A lysine projects from a helix of the target, a PqqD family protein from Bacillota, beside a cluster of nonpolar side chains and an exposed strand. The binder is a nanobody that meets this site mainly through its CDR3 loop. All structures here are computed, and each effect is judged from a prediction of the interface, with nothing measured in a lab.

Target: MFMKIKEGFVRRNVGGSEVVVAVGKASVEFNAMINLNSTGAFIWSLLEKQADEKEIVDAMAEKYGIDTELASRDVRAFLEKARSAGVIEE

Starting nanobody: QVQLVETGGGLVQPGGSLKLSCAASGSSISGYNVGWYRQAPGKQRELVATMSSGGGIYSEDSVKGRFTISRDNAKNTVYLQMNSLKPEDTAVYYCNAWSEGMLGLDYWGQGTQVTVSS

Predicted structure:
Amino acid sequence: MFMKIKEGFVRRNVGGSEVVVAVGKASVEFNAMINLNSTGAFIWSLLEKQADEKEIVDAMAEKYGIDTELASRDVRAFLEKARSAGVIEE
Amino acid sequence: QVQLVETGGGLVQPGGSLKLSCAASGSSISGYNVGWYRQAPGKQRELVATMSSGGGIYSEDSVKGRFTISRDNAKNTVYLQMNSLKPEDTAVYYCNAWSEGMLGLDYWGQGTQVTVSS
Repeated sequence: MFMKIKEGFVRRNVGGSEVVVAVGKASVEFNAMINLNSTGAFIWSLLEKQADEKEIVDAMAEKYGIDTELASRDVRAFLEKARSAGVIEE
Repeated sequence: QVQLVETGGGLVQPGGSLKLSCAASGSSISGYNVGWYRQAPGKQRELVATMSSGGGIYSEDSVKGRFTISRDNAKNTVYLQMNSLKPEDTAVYYCNAWSEGMLGLDYWGQGTQVTVSS
């Protein structure tokens, strides 16, 4: 299943931290500030260009030098939270 | 998404007590850190007390021993018991719930006014 960040979410780098804010129509329905650590920002960047879970897991495993089982757990945790927050289009 | 609504503010005499409530809706806050902040006119918002998702509590020195943060996960509600109130405690009190990690979400309520005057 291919996934993408919904329109209207814009990344800002503030003092070395990645923050995401809703703009335009998205700002009417989304009230949270989003903070991404470096790992989360990496996953977010892949989702800005559309990706399926396997692509994200493979990219994570390669970037961080970790096995795919560990990468899969982190990616699934991220996606569950992102879906729950309503920022993912599938 | 989580929405936070504070209630329980009002006018109270010095030495009095108030209990603030922060009702959360949309999703459970049991996995969130929660906190109370306050902002007096002309001042920056300042931390009052927090409770981590694991139950650890922190309170600022100016309110320690007088204010107690608590939560009831079954009611999806955060509380601030305020005792021995002083005029210096006058402020708008805000509820905050936030998560950390790869994707952190940070929610705020609209605030409730507490006024302590003789």

Residues are numbered sequentially along each chain, not by an antibody scheme. Every replacement falls in the binder's CDR3 and is made on the template, meaning the best design so far.

The G104M variant is predicted to bind less strongly than the starting design. The binder's Gly104 makes a backbone hydrogen bond with Asn35 on the target strand. With methionine there, the model cannot place the nanobody reliably, which suggests that a side chain is awkward where the chains run so close.

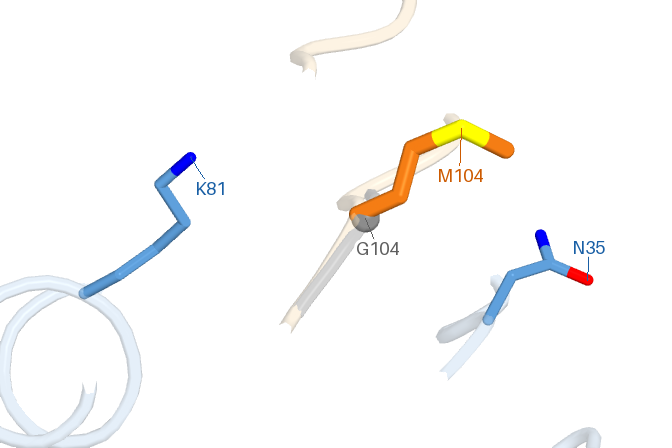
G104M near target Asn35 and Lys81, with the old side chain in gray, the new one in orange and target residues in blue. These views use one predicted model apiece and draw its polar contacts as dashes; the text follows the consensus of the predictions, so the two can differ.

Versus the template, the S99D variant is predicted to be the far stronger binder. The binder's Ser99 hydrogen-bonds to the target's Lys81, and aspartate turns that link into a salt bridge. Pairing a negative charge with the lysine's positive one plausibly explains the gain, and Asp99 enters the template.

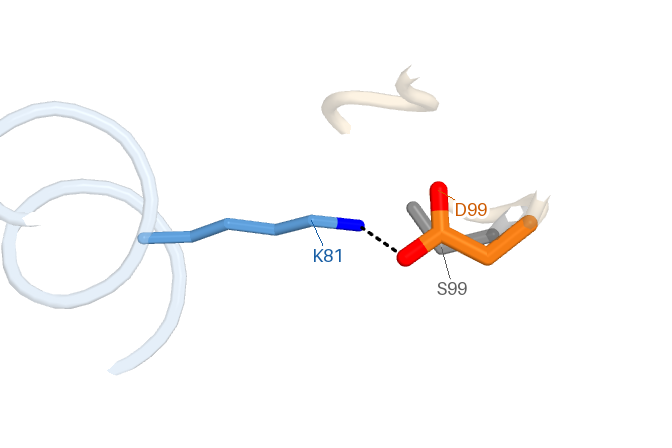
S99D with target Lys81.

G104M, now alongside Asp99, is expected to give a poorer binder than the template. Met104 keeps the backbone bond to target Asn35 and rests against that residue, while the binder's Glu100 gains a backbone hydrogen bond to Lys81. These added contacts do not explain the decline, though the loop may lose a flexibility that glycine allows.

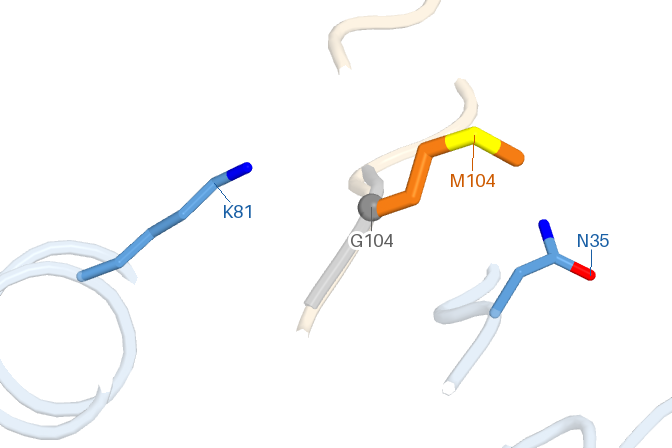
G104M with target Asn35 and Lys81.

For L105D, the model expects binding to fall sharply. The binder's Leu105 lies against Lys81 and Ala85 on the target helix, whereas the aspartate variant has no dependable placement. Despite the nearby positive charge, this spot seems to call for nonpolar contact with the alanine and the lysine's hydrocarbon stem.

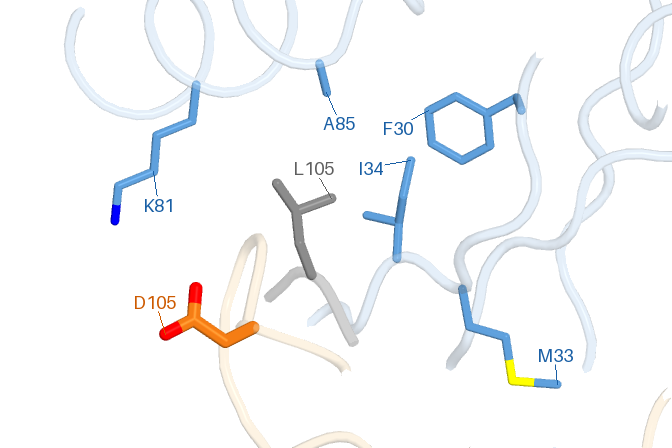
L105D among target Phe30, Met33, Ile34, Lys81 and Ala85.

The L103A variant is predicted to bind much less strongly. The binder's Leu103 nestles among the target's Ile34, Leu36, Trp44, Phe78, Lys81 and Ala82, and its backbone hydrogen-bonds to Lys81. With alanine the docking becomes uncertain, presumably because a methyl group leaves this hydrophobic pocket largely empty.

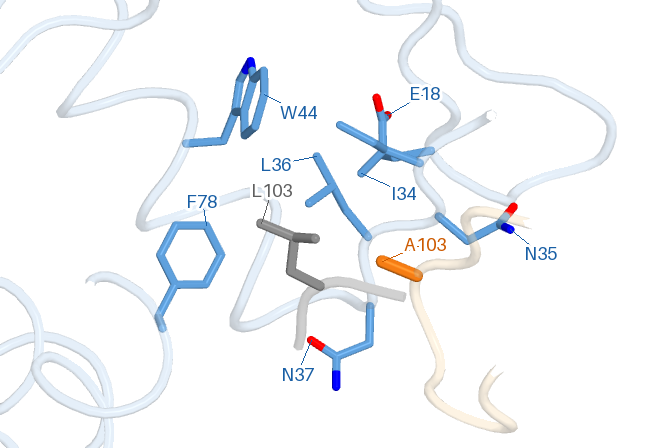
L103A laid onto the template's pose, with target residues including Ile34, Leu36, Trp44 and Phe78.

Compared with the template, the G104T variant is modelled as the far weaker binder. Thr104 retains the backbone bond to target Asn35 and adds another hydrogen bond to it. Elsewhere in the binder, Glu100 gains a backbone bond to Lys81, but Leu105 loses its contact with that lysine. Threonine branches next to the backbone and may distort the loop more than methionine does.

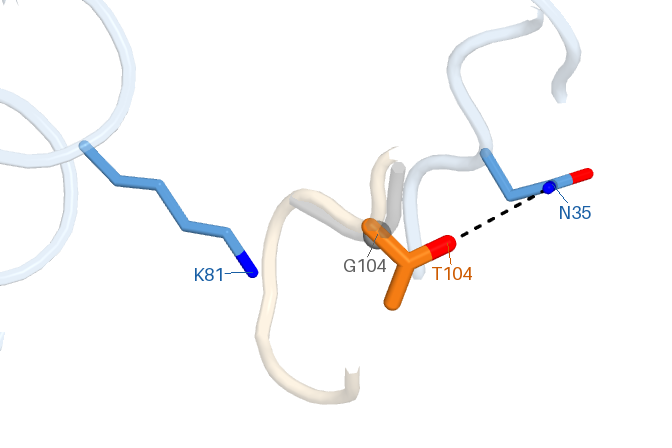
G104T with target Asn35 and Lys81.

Y107N is expected to make a much poorer binder than the template. The binder's Tyr107 lies against Asn31 and Ala32 in the target loop leading into the strand. Asparagine yields no trustworthy complex, perhaps because a small polar amide cannot stand in for the broad face of a ring.

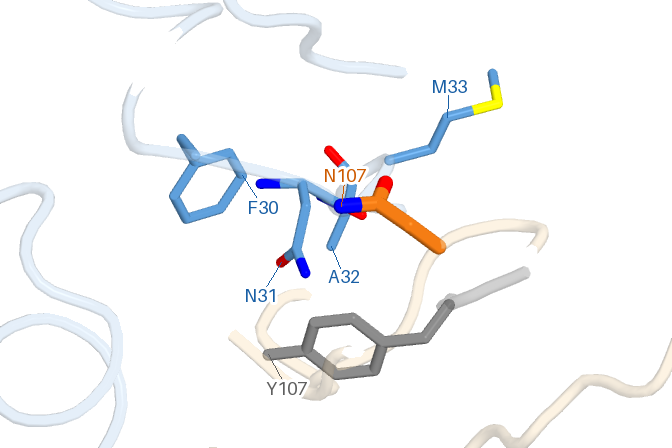
Y107N laid onto the template's pose, with target Phe30, Asn31, Ala32 and Met33.

For L103K, the model expects a steep drop in binding. The pocket contacts of the binder's Leu103 give way to a complex with no reliable arrangement. Lysine has length enough, but it would bring a charge among the target's Ile34, Leu36 and Phe78, and close to the like-charged Lys81.

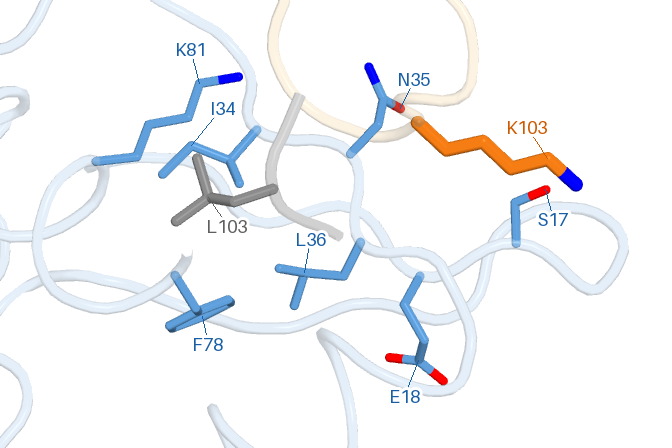
L103K laid onto the template's pose, with target residues including Ile34, Leu36, Phe78 and Lys81.

The G101M variant is predicted to bind less strongly. The binder's Gly101 only grazes target Asn35 and Asn37, while methionine leans on Lys81. The contacts offer no clear cause, though the new side chain could crowd the lysine or restrict the bend of the loop.

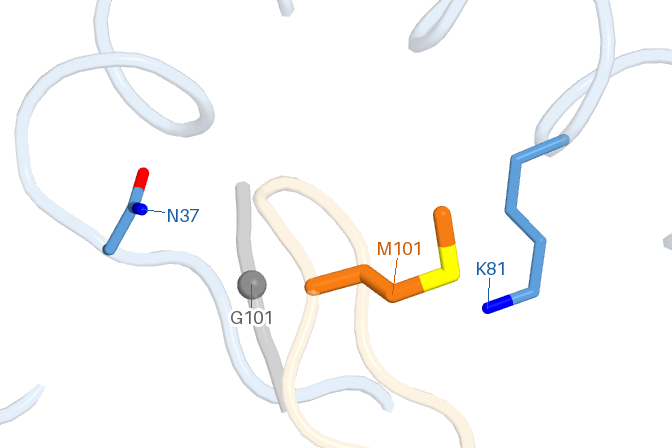
G101M with target Asn37 and Lys81.

Against the template, the D99R variant is predicted to be the weaker binder by a wide margin. It gives up the salt bridge from the binder's Asp99 to target Lys81, and the model finds no convincing way to dock it. Repulsion between arginine and lysine may compound the loss.

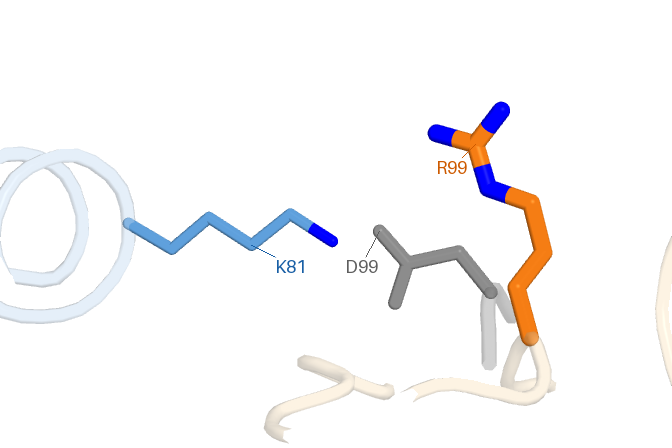
D99R with target Lys81.

L103W is modelled as a far poorer binder than the template. The binder's Trp103 keeps the backbone bond to Lys81 and most of leucine's pocket contacts, but loses target Trp44 and reaches Ala85 and Val87. The binder's Leu105, meanwhile, comes away from Ala85. The large ring appears to sit differently and displace its neighbor, so hydrophobicity alone seems insufficient.

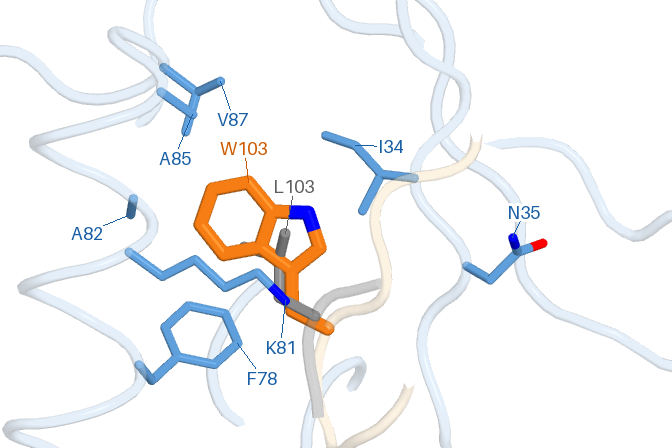
L103W among target residues including Ile34, Phe78, Ala85 and Val87.

With D99P, the model expects binding to fall a long way. Proline at this binder position cannot form aspartate's salt bridge to target Lys81, and the placement becomes doubtful. Its ring also constrains the backbone, which may add to the cost.

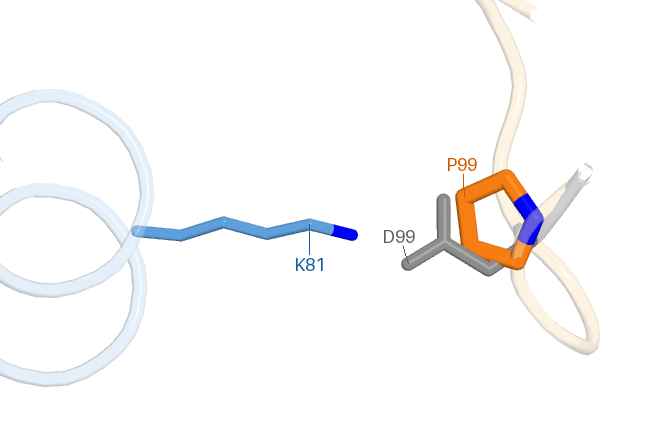
D99P laid onto the template's pose, with target Lys81.

The D99N variant is predicted to bind far less strongly. Asparagine has nearly the shape of the binder's Asp99 and can still form hydrogen bonds, yet the complex with its Lys81 salt bridge gives way to an uncertain one. This close comparison points to the negative charge as the source of aspartate's advantage.

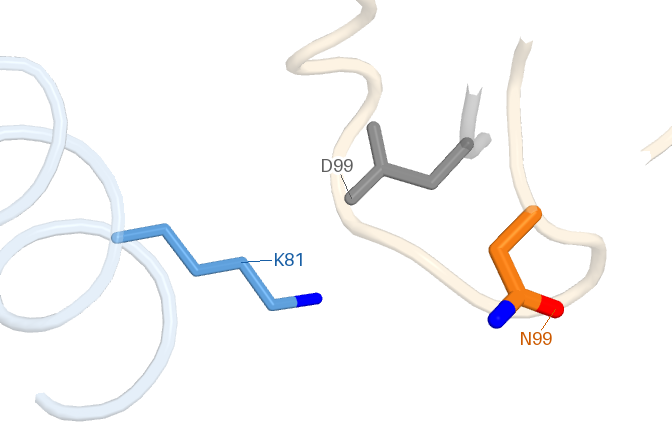
D99N with target Lys81.

Versus the template, the D106E variant is predicted to be the stronger binder. The binder's Asp106 pairs its backbone with target Met33 and also rests against that residue. Glutamate keeps the backbone bond and trades the packing for a hydrogen bond to Asn35. The charge is unchanged, so the longer reach is the likely benefit, and Glu106 joins Asp99 in the template.

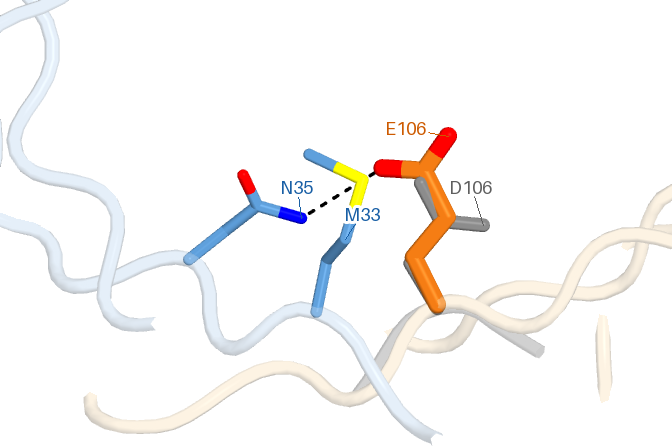
D106E with target Met33 and Asn35.

Y107V is expected to give a poorer binder than this updated template. Where the binder's Tyr107 covers target Asn31 and Ala32, valine merely brushes Asn31. The nanobody's framework contacts change too: Val2 loses its backbone hydrogen bond to Asn31, and Gln1 gains a bond to the backbone of target Glu29. Valine is nonpolar but seems too short to cover this loop.

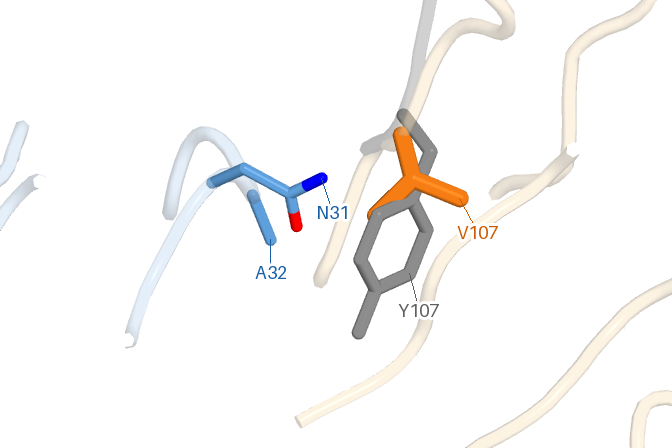
Y107V with target Asn31 and Ala32.

For Y107N, now with Glu106 beside it, the model expects binding to fall sharply. The binder again loses the tyrosine that lies on target Asn31 and Ala32, and again it cannot be placed with confidence. The added bond from Glu106 apparently does not make up for the missing ring.

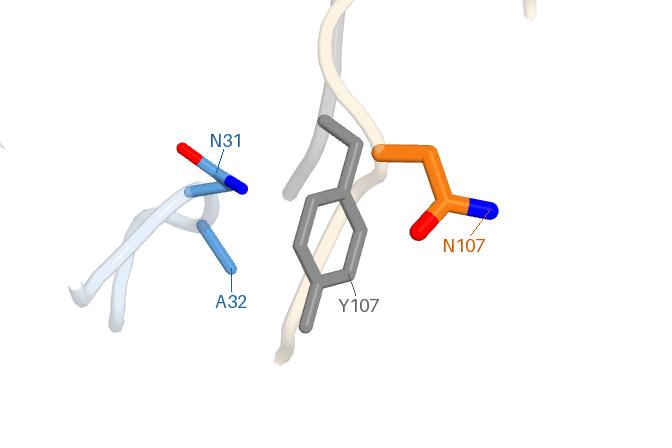
Y107N with target Asn31 and Ala32.

The best design overall is S99D/D106E. It has a confidently modelled interface and is predicted to bind far more strongly than the starting nanobody.

Final nanobody: QVQLVETGGGLVQPGGSLKLSCAASGSSISGYNVGWYRQAPGKQRELVATMSSGGGIYSEDSVKGRFTISRDNAKNTVYLQMNSLKPEDTAVYYCNAWDEGMLGLEYWGQGTQVTVSS

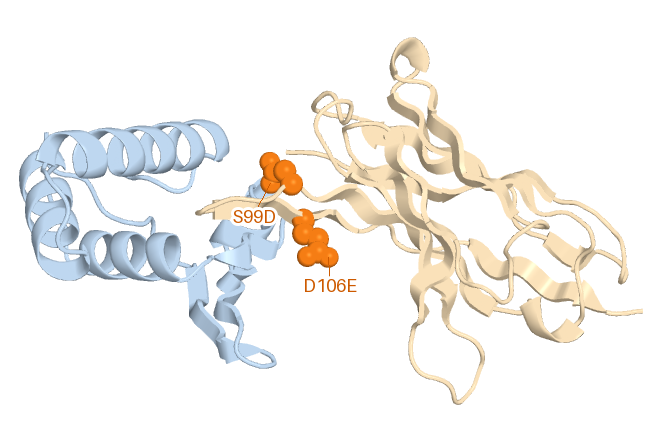
The whole final complex, with the target in pale blue, the binder in pale orange and the S99D/D106E side chains as orange spheres.

The predictions favor a CDR3 that runs along the target's strand, with backbone hydrogen bonds from binder Met102, Gly104 and Glu106 to target Asn37, Asn35 and Met33, respectively. Binder position 99 does best with a negative charge facing Lys81, and position 106 with an acid long enough to reach Asn35. Position 103 suits a medium-sized aliphatic side chain, leucine among those tried, in the pocket around target Ile34, Leu36, Trp44 and Phe78. Position 105 favors nonpolar contact with Lys81 and Ala85, and position 107 a tyrosine ring against Asn31 and Ala32. The binder's Met102 also lies against target Thr39, Asp74 and Phe78, but no replacement tests it.

The modelled results argue against a neutral or positive residue at binder position 99, a small, charged or oversized one at 103, an acid at 105 and a short side chain at 107. They also favor keeping glycine at 101 and 104, where every side chain tried lowers predicted binding even when it adds contacts.